# Minibinder variants against holo-[acyl-carrier-protein] synthase

The target is bacterial holo-[acyl-carrier-protein] synthase.

Target sequence: MIISAGVDLVEVERIQQALEDSRIGRRFRERVFTEKEILYCEKKRRGKYESYAGRFAAKEAVMKALGRGWGSKVRWLDIEVGRARSGKPEIVLHDKTAQLAEQLGIRRWALSITHTKEHGLAYVIAEGGKF

Starting binder sequence: LGGGPPVEYSPEDRDRIRFRIIIQFGTPPEDVEAFLDYVAREGVPADELLDLLEDDEAREPFRRYLERVIAMLQ

A model of the two together, with the target as the first chain:
């Protein structure tokens, strides 16, 4: 059963500028992305900032799918873009955000990420019940 | 927006608002800081700002407000 959906579009240049800013870049990276996400993005030979942008968009899409008013209570670090055994990106929730999703009846997330040089886009579907 | 007594934002809330503004609107970090100081003095709760920044339908009104405040502070 589909409970909710969320989508977000992010400019890659803005992600790159924030990460490279001498004043805020380290804090932006560490407050927004998990260590696993940083390791994945930093190991990319090409498309590092596109990969970051897609992950930012995925976190924002999850926040939208959780619903109005919950985004102020949900931390970016609670929403991790991991990889399934197939290598496909997947949503992993942590801590209070995982508890919130459970309370909303969410059992599984479908995630799709795409990007160009200019934009990252993520689309999520929150699913409940049997699959 | 505002109308209550001045507020203080926790460092965590300030980061959440700051980074969302920078990514959504491309606002220079120093202008974001001036904006945050202003809206805190106007008594705008952090949760209200975060809820508006999550709302795609509020994005353009928020941008206009943000730009107006920054222009006023210059």
């Amino acid at each position: 059963m589909i409970i909710s959906a969320g989508v977000d579009l992010v400019e890659v240049e803005r992600i790159q500028q924030a990460l490279e800013d001498s004043r805020i870049g380290r804090r932006f990276r560490e407050r927004v992305f998990t260590e696993k996400e940083i390791l994945y993005c930093e190991k990319k030979r090409r498309g590092k900032y596109e990969s970051y942008a897609g992950r930012f968009a995925a976190k924002e899409a999850v926040m939208k799918a959780l619903g109005r008013g919950w985004g102020s209570k949900v931390r970016w670090l609670d929403i991790e873009v991991g990889r399934a055994r197939s290598g496909k990106p997947e949503i992993v929730l942590h801590d209070k955000t995982a508890q919130l999703a459970e309370q909303l009846g969410i059992r599984r997330w479908a995630l799709s990420i795409t990007h160009t040089k200019e934009h990252g886009l993520a689309y999520v579907i929150a699913e409940g019940g049997k699959f | 927006l505002g109308g209550g007594p001045p507020v203080e934002y926790s460092p965590e809330d300030r980061d959440r608002i700051r980074f969302r503004i920078i990514i959504q609107f491309g606002t220079p970090p120093e202008d974001v800081e001036a904006f945050l100081d202003y809206v805190a003095r106007e008594g705008v709760p952090a949760d209200e700002l975060l809820d508006l920044l999550e709302d795609d339908e509020a994005r353009e009104p928020f941008r206009r407000y943000l730009e107006r405040v920054i222009a006023m502070l210059q």

All structures and binding outcomes here are computed predictions, not measurements.

## The end of the binder's first helix

Are Ile23Glu and Pro29Tyr together expected to increase the binder's affinity for the target?

Result: No; a large decrease is expected against the baseline, the best design so far, which here is the starting binder. Binder Ile23 nestles against target Arg14, Ile15, Phe28 and Phe56, while Pro29 in the second helix rests on target Arg23. The variant has no reliable predicted placement. A charge in that largely nonpolar pocket is a plausible cause, though this pair cannot separate the two mutations.

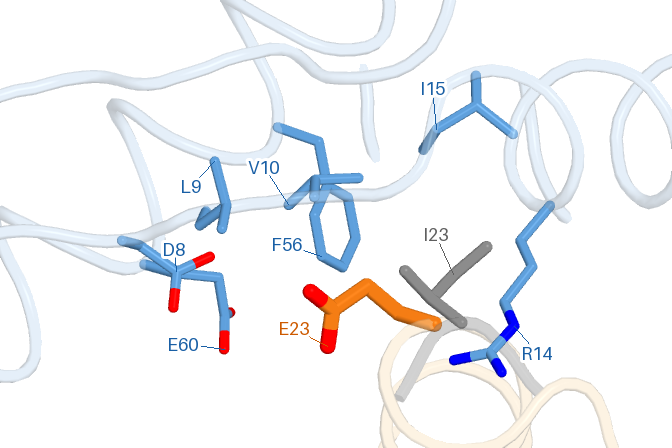
Ile23Glu overlaid on the baseline pose, with the old side chain gray, the new one orange, and target residues including Arg14, Ile15 and Phe56 blue. Throughout, dashed lines are the polar contacts of just the one model drawn; some don't hold up in repeat predictions, and the text doesn't count them.

Is the predicted effect of Ile23Arg on affinity positive, negative, or null?

Result: Strongly negative. No dependable binding arrangement emerges, so new contacts cannot be assigned. Arginine has a long hydrocarbon stem, but its charged tip is probably costly to bury beside target Ile15, Phe28 and Phe56.

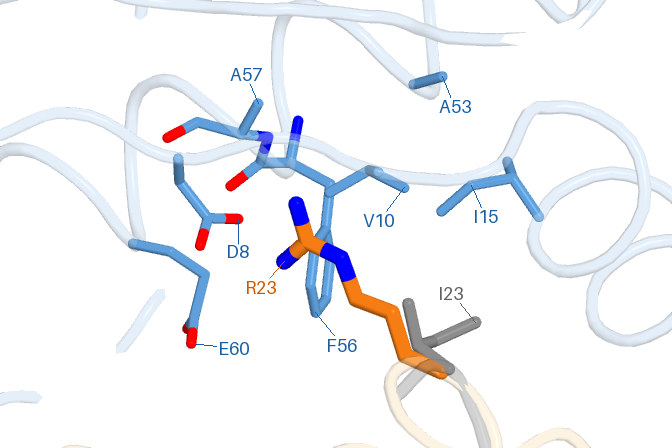
Ile23Arg overlaid on the baseline pose, near target Ile15, Phe56 and Glu60.

How does Ile23Asp rate as a modification to predicted binding?

Result: Very harmful, most likely. The binder's position again becomes uncertain. Aspartate is short, which suggests that the trouble here goes beyond bulk to the exchange of nonpolar packing for a charge.

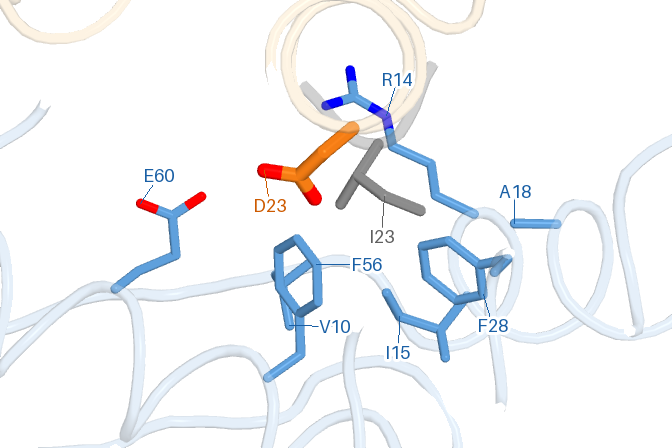
Ile23Asp with target Arg14, Ile15, Phe28 and Phe56.

Is Phe25Glu expected to increase affinity?

Result: No; a large decrease is expected. Binder Phe25 only grazes target Arg14, yet the variant cannot be placed with confidence. Target contacts do not explain this; the ring may instead support the binder's own fold.

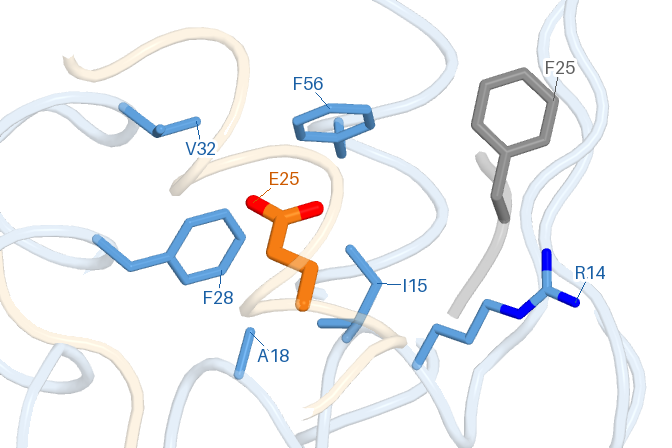
Phe25Glu overlaid on the baseline pose, with target Arg14, Ile15 and Ala18.

Is the predicted effect of Ile23Gly with Arg59Lys positive, negative, or null?

Result: Strongly negative. Binder Gly23 keeps only faint contact with target Arg14, Ile15 and Phe56. Binder Arg59 sits near the like-charged target Lys64, whereas Lys59 has no consistent partner. Binder Asp15 and Arg16 also lose their packing against target Arg27 and Trp76, respectively. An emptied pocket would fit the other results at position 23, but neither mutation is tested alone.

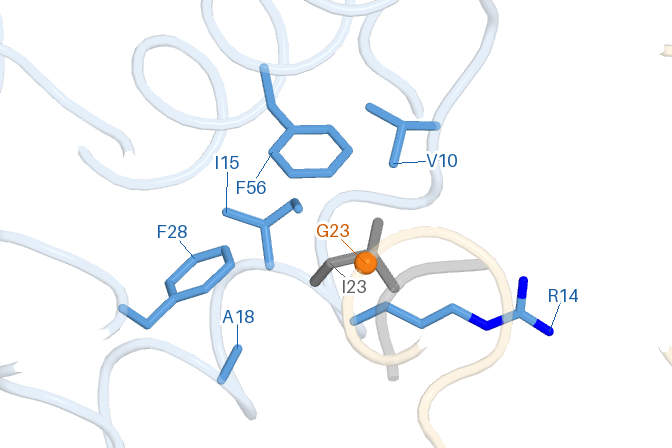
Ile23Gly with target Arg14, Ile15, Phe28 and Phe56.

## Around the target's Arg68 to Trp76 stretch

How does Asp51Thr rate as a modification to predicted binding?

Result: Beneficial, most likely, and this variant becomes the baseline. In the binder's third helix, Asp51 brushes target Gly69 and Ser72, while Thr51 brushes target Arg68. Binder Arg16 loses a hydrogen bond to the backbone of target Val74 and its packing against target Trp76. These contacts offer no clear reason for the gain.

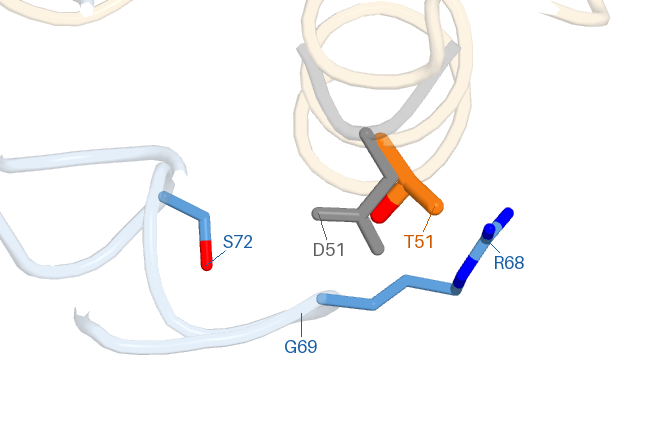
Asp51Thr beside target Arg68, Gly69 and Ser72.

Is Arg16Ser expected to increase affinity?

Result: No; essentially no change is expected, and the baseline keeps Arg16. This first-helix arginine now only skims target Ser72, Val74, Arg75 and Trp76, while serine sits against Trp76. The long charged side chain appears dispensable here.

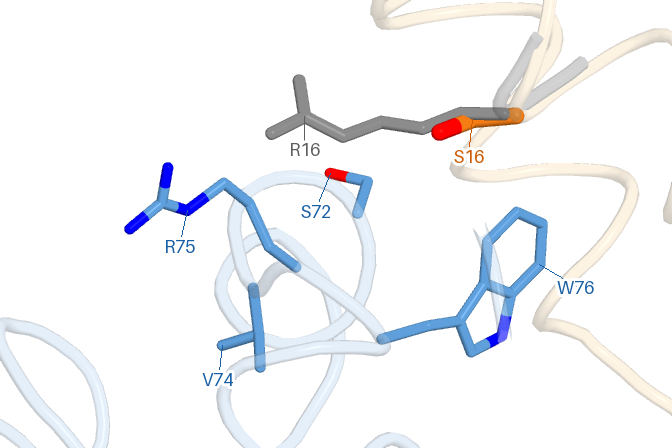
Arg16Ser with target Ser72, Val74, Arg75 and Trp76.

## The middle of the binder's first helix

Is the predicted effect of Phe19Arg with Arg20Leu positive, negative, or null?

Result: Strongly negative. Binder Phe19 lies among target Ile24, Arg27, Phe28 and Trp76, while binder Arg20 forms a salt bridge with target Glu60 and leans on Trp76. The variant yields no trustworthy pose. It puts a charge in place of a packed ring and removes an ion pair, and either change could be responsible.

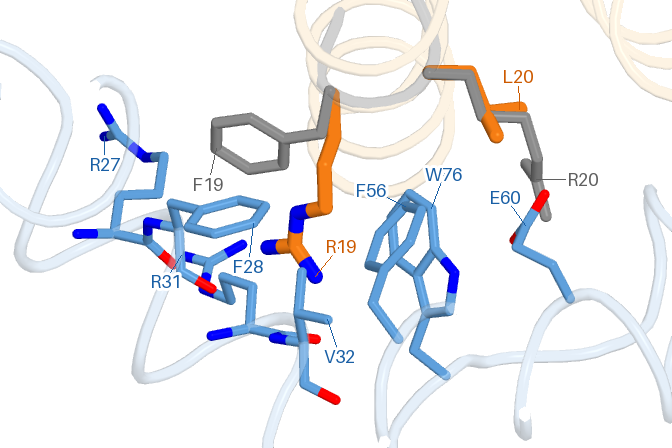
Phe19Arg and Arg20Leu overlaid on the baseline pose, with target Arg27, Phe28, Glu60 and Trp76.

How does Phe19Val rate as a modification to predicted binding?

Result: Very harmful, most likely. Valine contacts target Phe28, Phe56 and Trp76 but gives up Ile24 and Arg27, and binder Asp15 also stops packing against Arg27. Being nonpolar seems insufficient: a small branched side chain cannot span the surface that the ring covers.

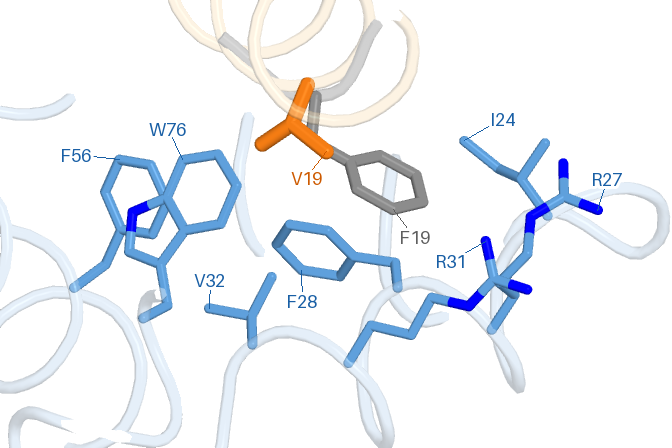
Phe19Val among target Ile24, Arg27, Phe28, Phe56 and Trp76.

## The binder's third helix

Is Glu54Leu expected to increase affinity?

Result: Yes, an increase is expected, and Leu54 joins Thr51 in the baseline. Binder Glu54 makes only glancing contact with target Lys64, Gly67, Arg68, Gly69 and Gly71. Leucine settles against target Met63, Gly71 and Ser72. The likely benefit is that a charge with no firm partner gives way to nonpolar packing against methionine and the adjoining loop.

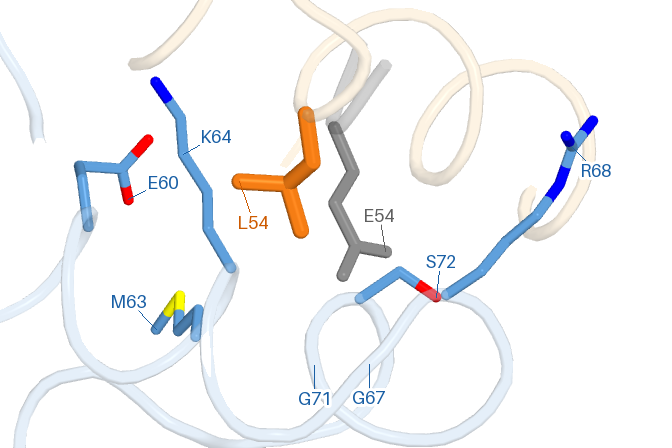
Glu54Leu with target Met63, Lys64, Gly71 and Ser72.

## The target surface from Arg14 to Arg31

Is the predicted effect of Asp15Gly with Pro29Ile positive, negative, or null?

Result: Strongly negative. Binder Asp15 forms salt bridges with target Arg27 and Arg31, whereas glycine holds no lasting contact. The binder shifts, and its position 29 moves from target Arg23 and Ile24 to Glu60. Lost charge pairing, a helix loosened by glycine, or removal of the proline could each contribute.

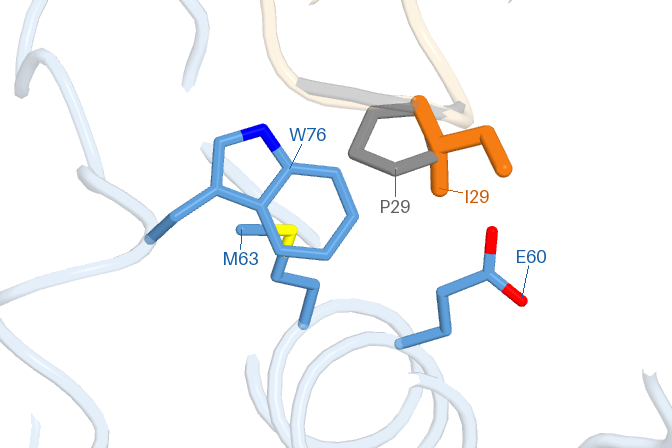
Pro29Ile near target Glu60, Met63 and Trp76, with the baseline binder overlaid on the new pose.

How does Gln24Met rate as a modification to predicted binding?

Result: Neutral, most likely, so Gln24 stays. Both residues hydrogen-bond to target Arg14 through the binder's backbone, which probably explains why this side-chain swap matters little.

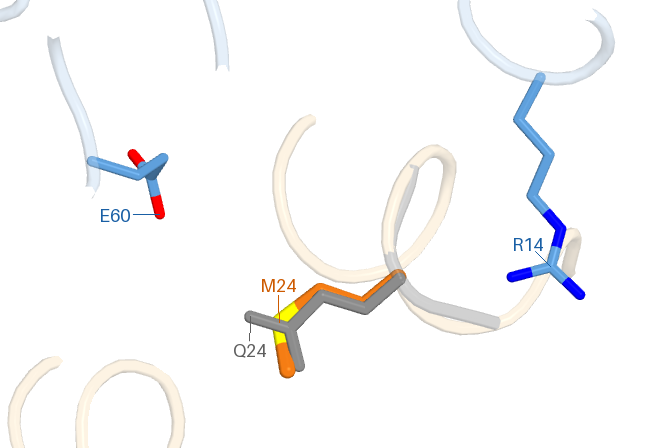
Gln24Met with target Arg14 and Glu60.

Is Ile22Val expected to increase affinity?

Result: No; no appreciable change is expected, and Ile22 stays. Binder Ile22 lightly touches target Arg14, Ala18 and Ile24, while valine rests more fully on Ile24. Either branched nonpolar residue seems adequate at this peripheral position.

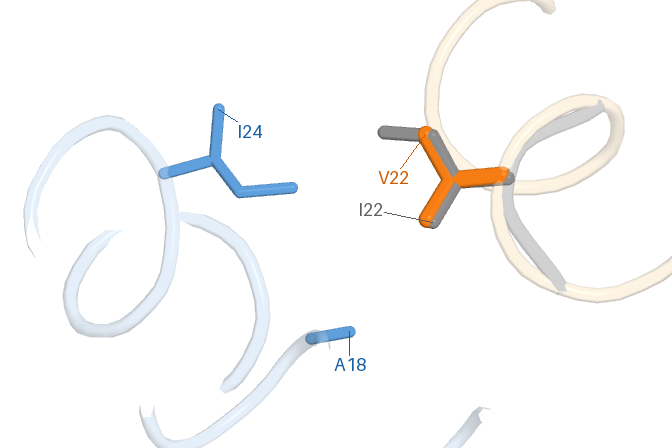
Ile22Val beside target Ala18 and Ile24.

With Leu54 now in the baseline, is the predicted effect of Phe19Val positive, negative, or null?

Result: Negative. Valine again trades target Ile24 and Arg27 for Phe56 while keeping Phe28 and Trp76. The penalty is smaller than before, perhaps because binder Leu54 adds support elsewhere, but phenylalanine remains preferred.

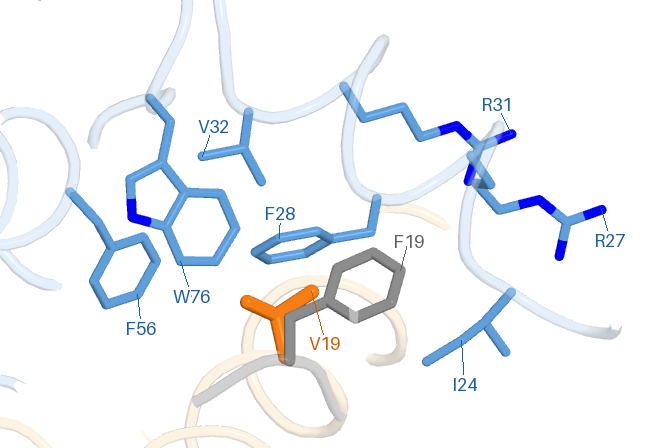
Phe19Val with target Ile24, Arg27, Phe28, Phe56 and Trp76.

## Target Lys64 and the neighboring loop

How does Asp56Leu rate as a modification to predicted binding?

Result: Harmful, most likely. Asp56, in the binder's fourth helix, forms a salt bridge with target Lys64 while lying near the like-charged target Asp8. Leucine finds no stable contact. Losing the bridge apparently outweighs any relief from repulsion and, unlike at position 54, the leucine brings no new packing.

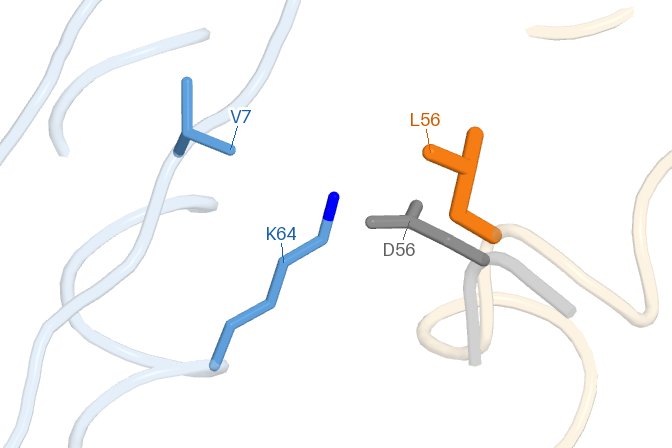
Asp56Leu with target Val7 and Lys64.

Are Arg16Ser and Thr51Asp together expected to increase affinity?

Result: Yes, an increase is expected, and both enter the baseline. Binder Arg16 lies against target Trp76, whereas Ser16 only grazes it and target Gly71. The restored binder Asp51 keeps threonine's packing against target Arg68 and adds a hydrogen bond to the backbone of target Gly69. Binder Arg20 and Leu50 gain packing against target Glu60 and Gly71, respectively, while binder Pro29 loses target Ile24.

Neither mutation can take sole credit. Before Leu54 is present, Arg16Ser is neutral and threonine outranks aspartate at position 51, so the preferences here appear to depend on the rest of the binder.

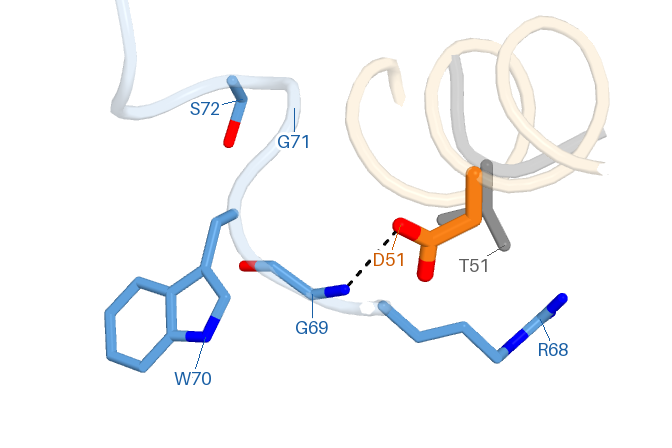
Thr51Asp beside target Arg68, Gly69, Trp70, Gly71 and Ser72.

## Binder residues facing target Trp76

Is the predicted effect of Phe19Met on affinity positive, negative, or null?

Result: Negative. Methionine reaches the same target residues as the ring: Ile24, Arg27, Phe28 and Trp76. However, binder Asp15 and Arg20 lose their packing against target Arg27 and Glu60, respectively. A broad, rigid ring may seat this helix better than either flexible methionine or small valine.

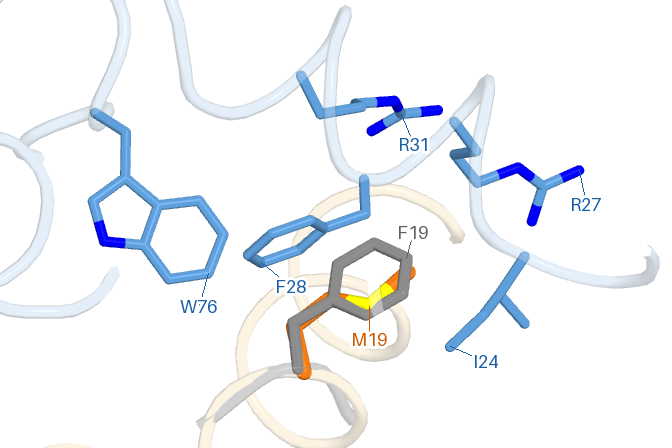
Phe19Met among target Ile24, Arg27, Phe28 and Trp76.

How does Arg20Met rate as a modification to predicted binding?

Result: Very harmful, most likely. The salt bridge to target Glu60 disappears and the binder moves, leaving Met20 against target Ile24 and Arg27 instead of Glu60 and Trp76. Binder Phe19 loses its packing with target Ile24 and Trp76, as does binder Asp15 with target Arg31. The arginine's charge pair probably helps hold the whole helix in register.

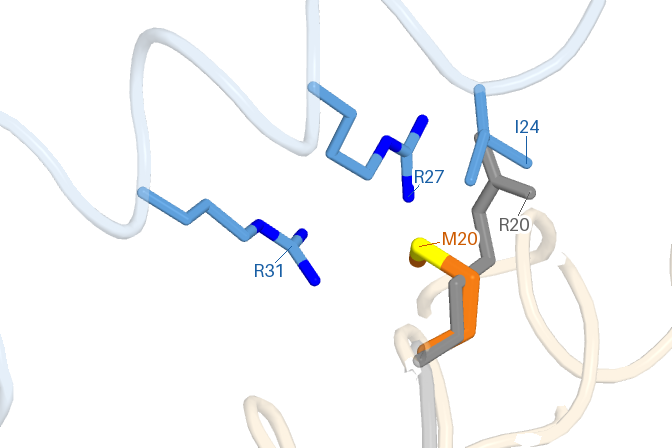
Arg20Met near target Ile24, Arg27 and Arg31, with the baseline binder overlaid on the new pose.

## The whole interface

The best design overall is the baseline reached through Arg16Ser with Thr51Asp. Because position 51 returns to aspartate, it differs from the start only by Arg16Ser and Glu54Leu. Its predicted binding is far better than the starting binder's, and its interface is modelled with confidence.

Final binder sequence: LGGGPPVEYSPEDRDSIRFRIIIQFGTPPEDVEAFLDYVAREGVPADELLDLLLDDEAREPFRRYLERVIAMLQ

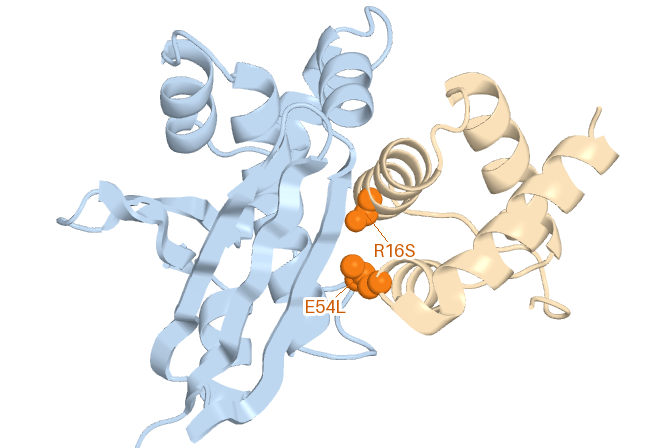
The final complex, with the target pale blue, the binder pale orange, and the side chains from Arg16Ser and Glu54Leu as orange spheres.

The predictions favor two nonpolar anchors on the binder's first helix: an aromatic Phe19 spanning target Ile24, Arg27, Phe28 and Trp76, and Ile23 filling the pocket at target Ile15, Phe28 and Phe56. Leucine at binder position 54 adds a further nonpolar contact at target Met63.

Around these anchors, the predictions favor complementary charges: binder Arg20 for target Glu60, binder Asp56 for target Lys64, and probably binder Asp15 for target Arg27 and Arg31, although Asp15 is never changed alone. Binder positions 22 and 24 tolerate the swaps tried, while Ser16 and Asp51 are favored as a pair alongside Leu54.

The changes to avoid, according to the predictions, are a charge at binder position 23, a smaller or more flexible residue at 19, glutamate in place of Phe25, and nonpolar replacements for the salt-bridging residues at 20 and 56.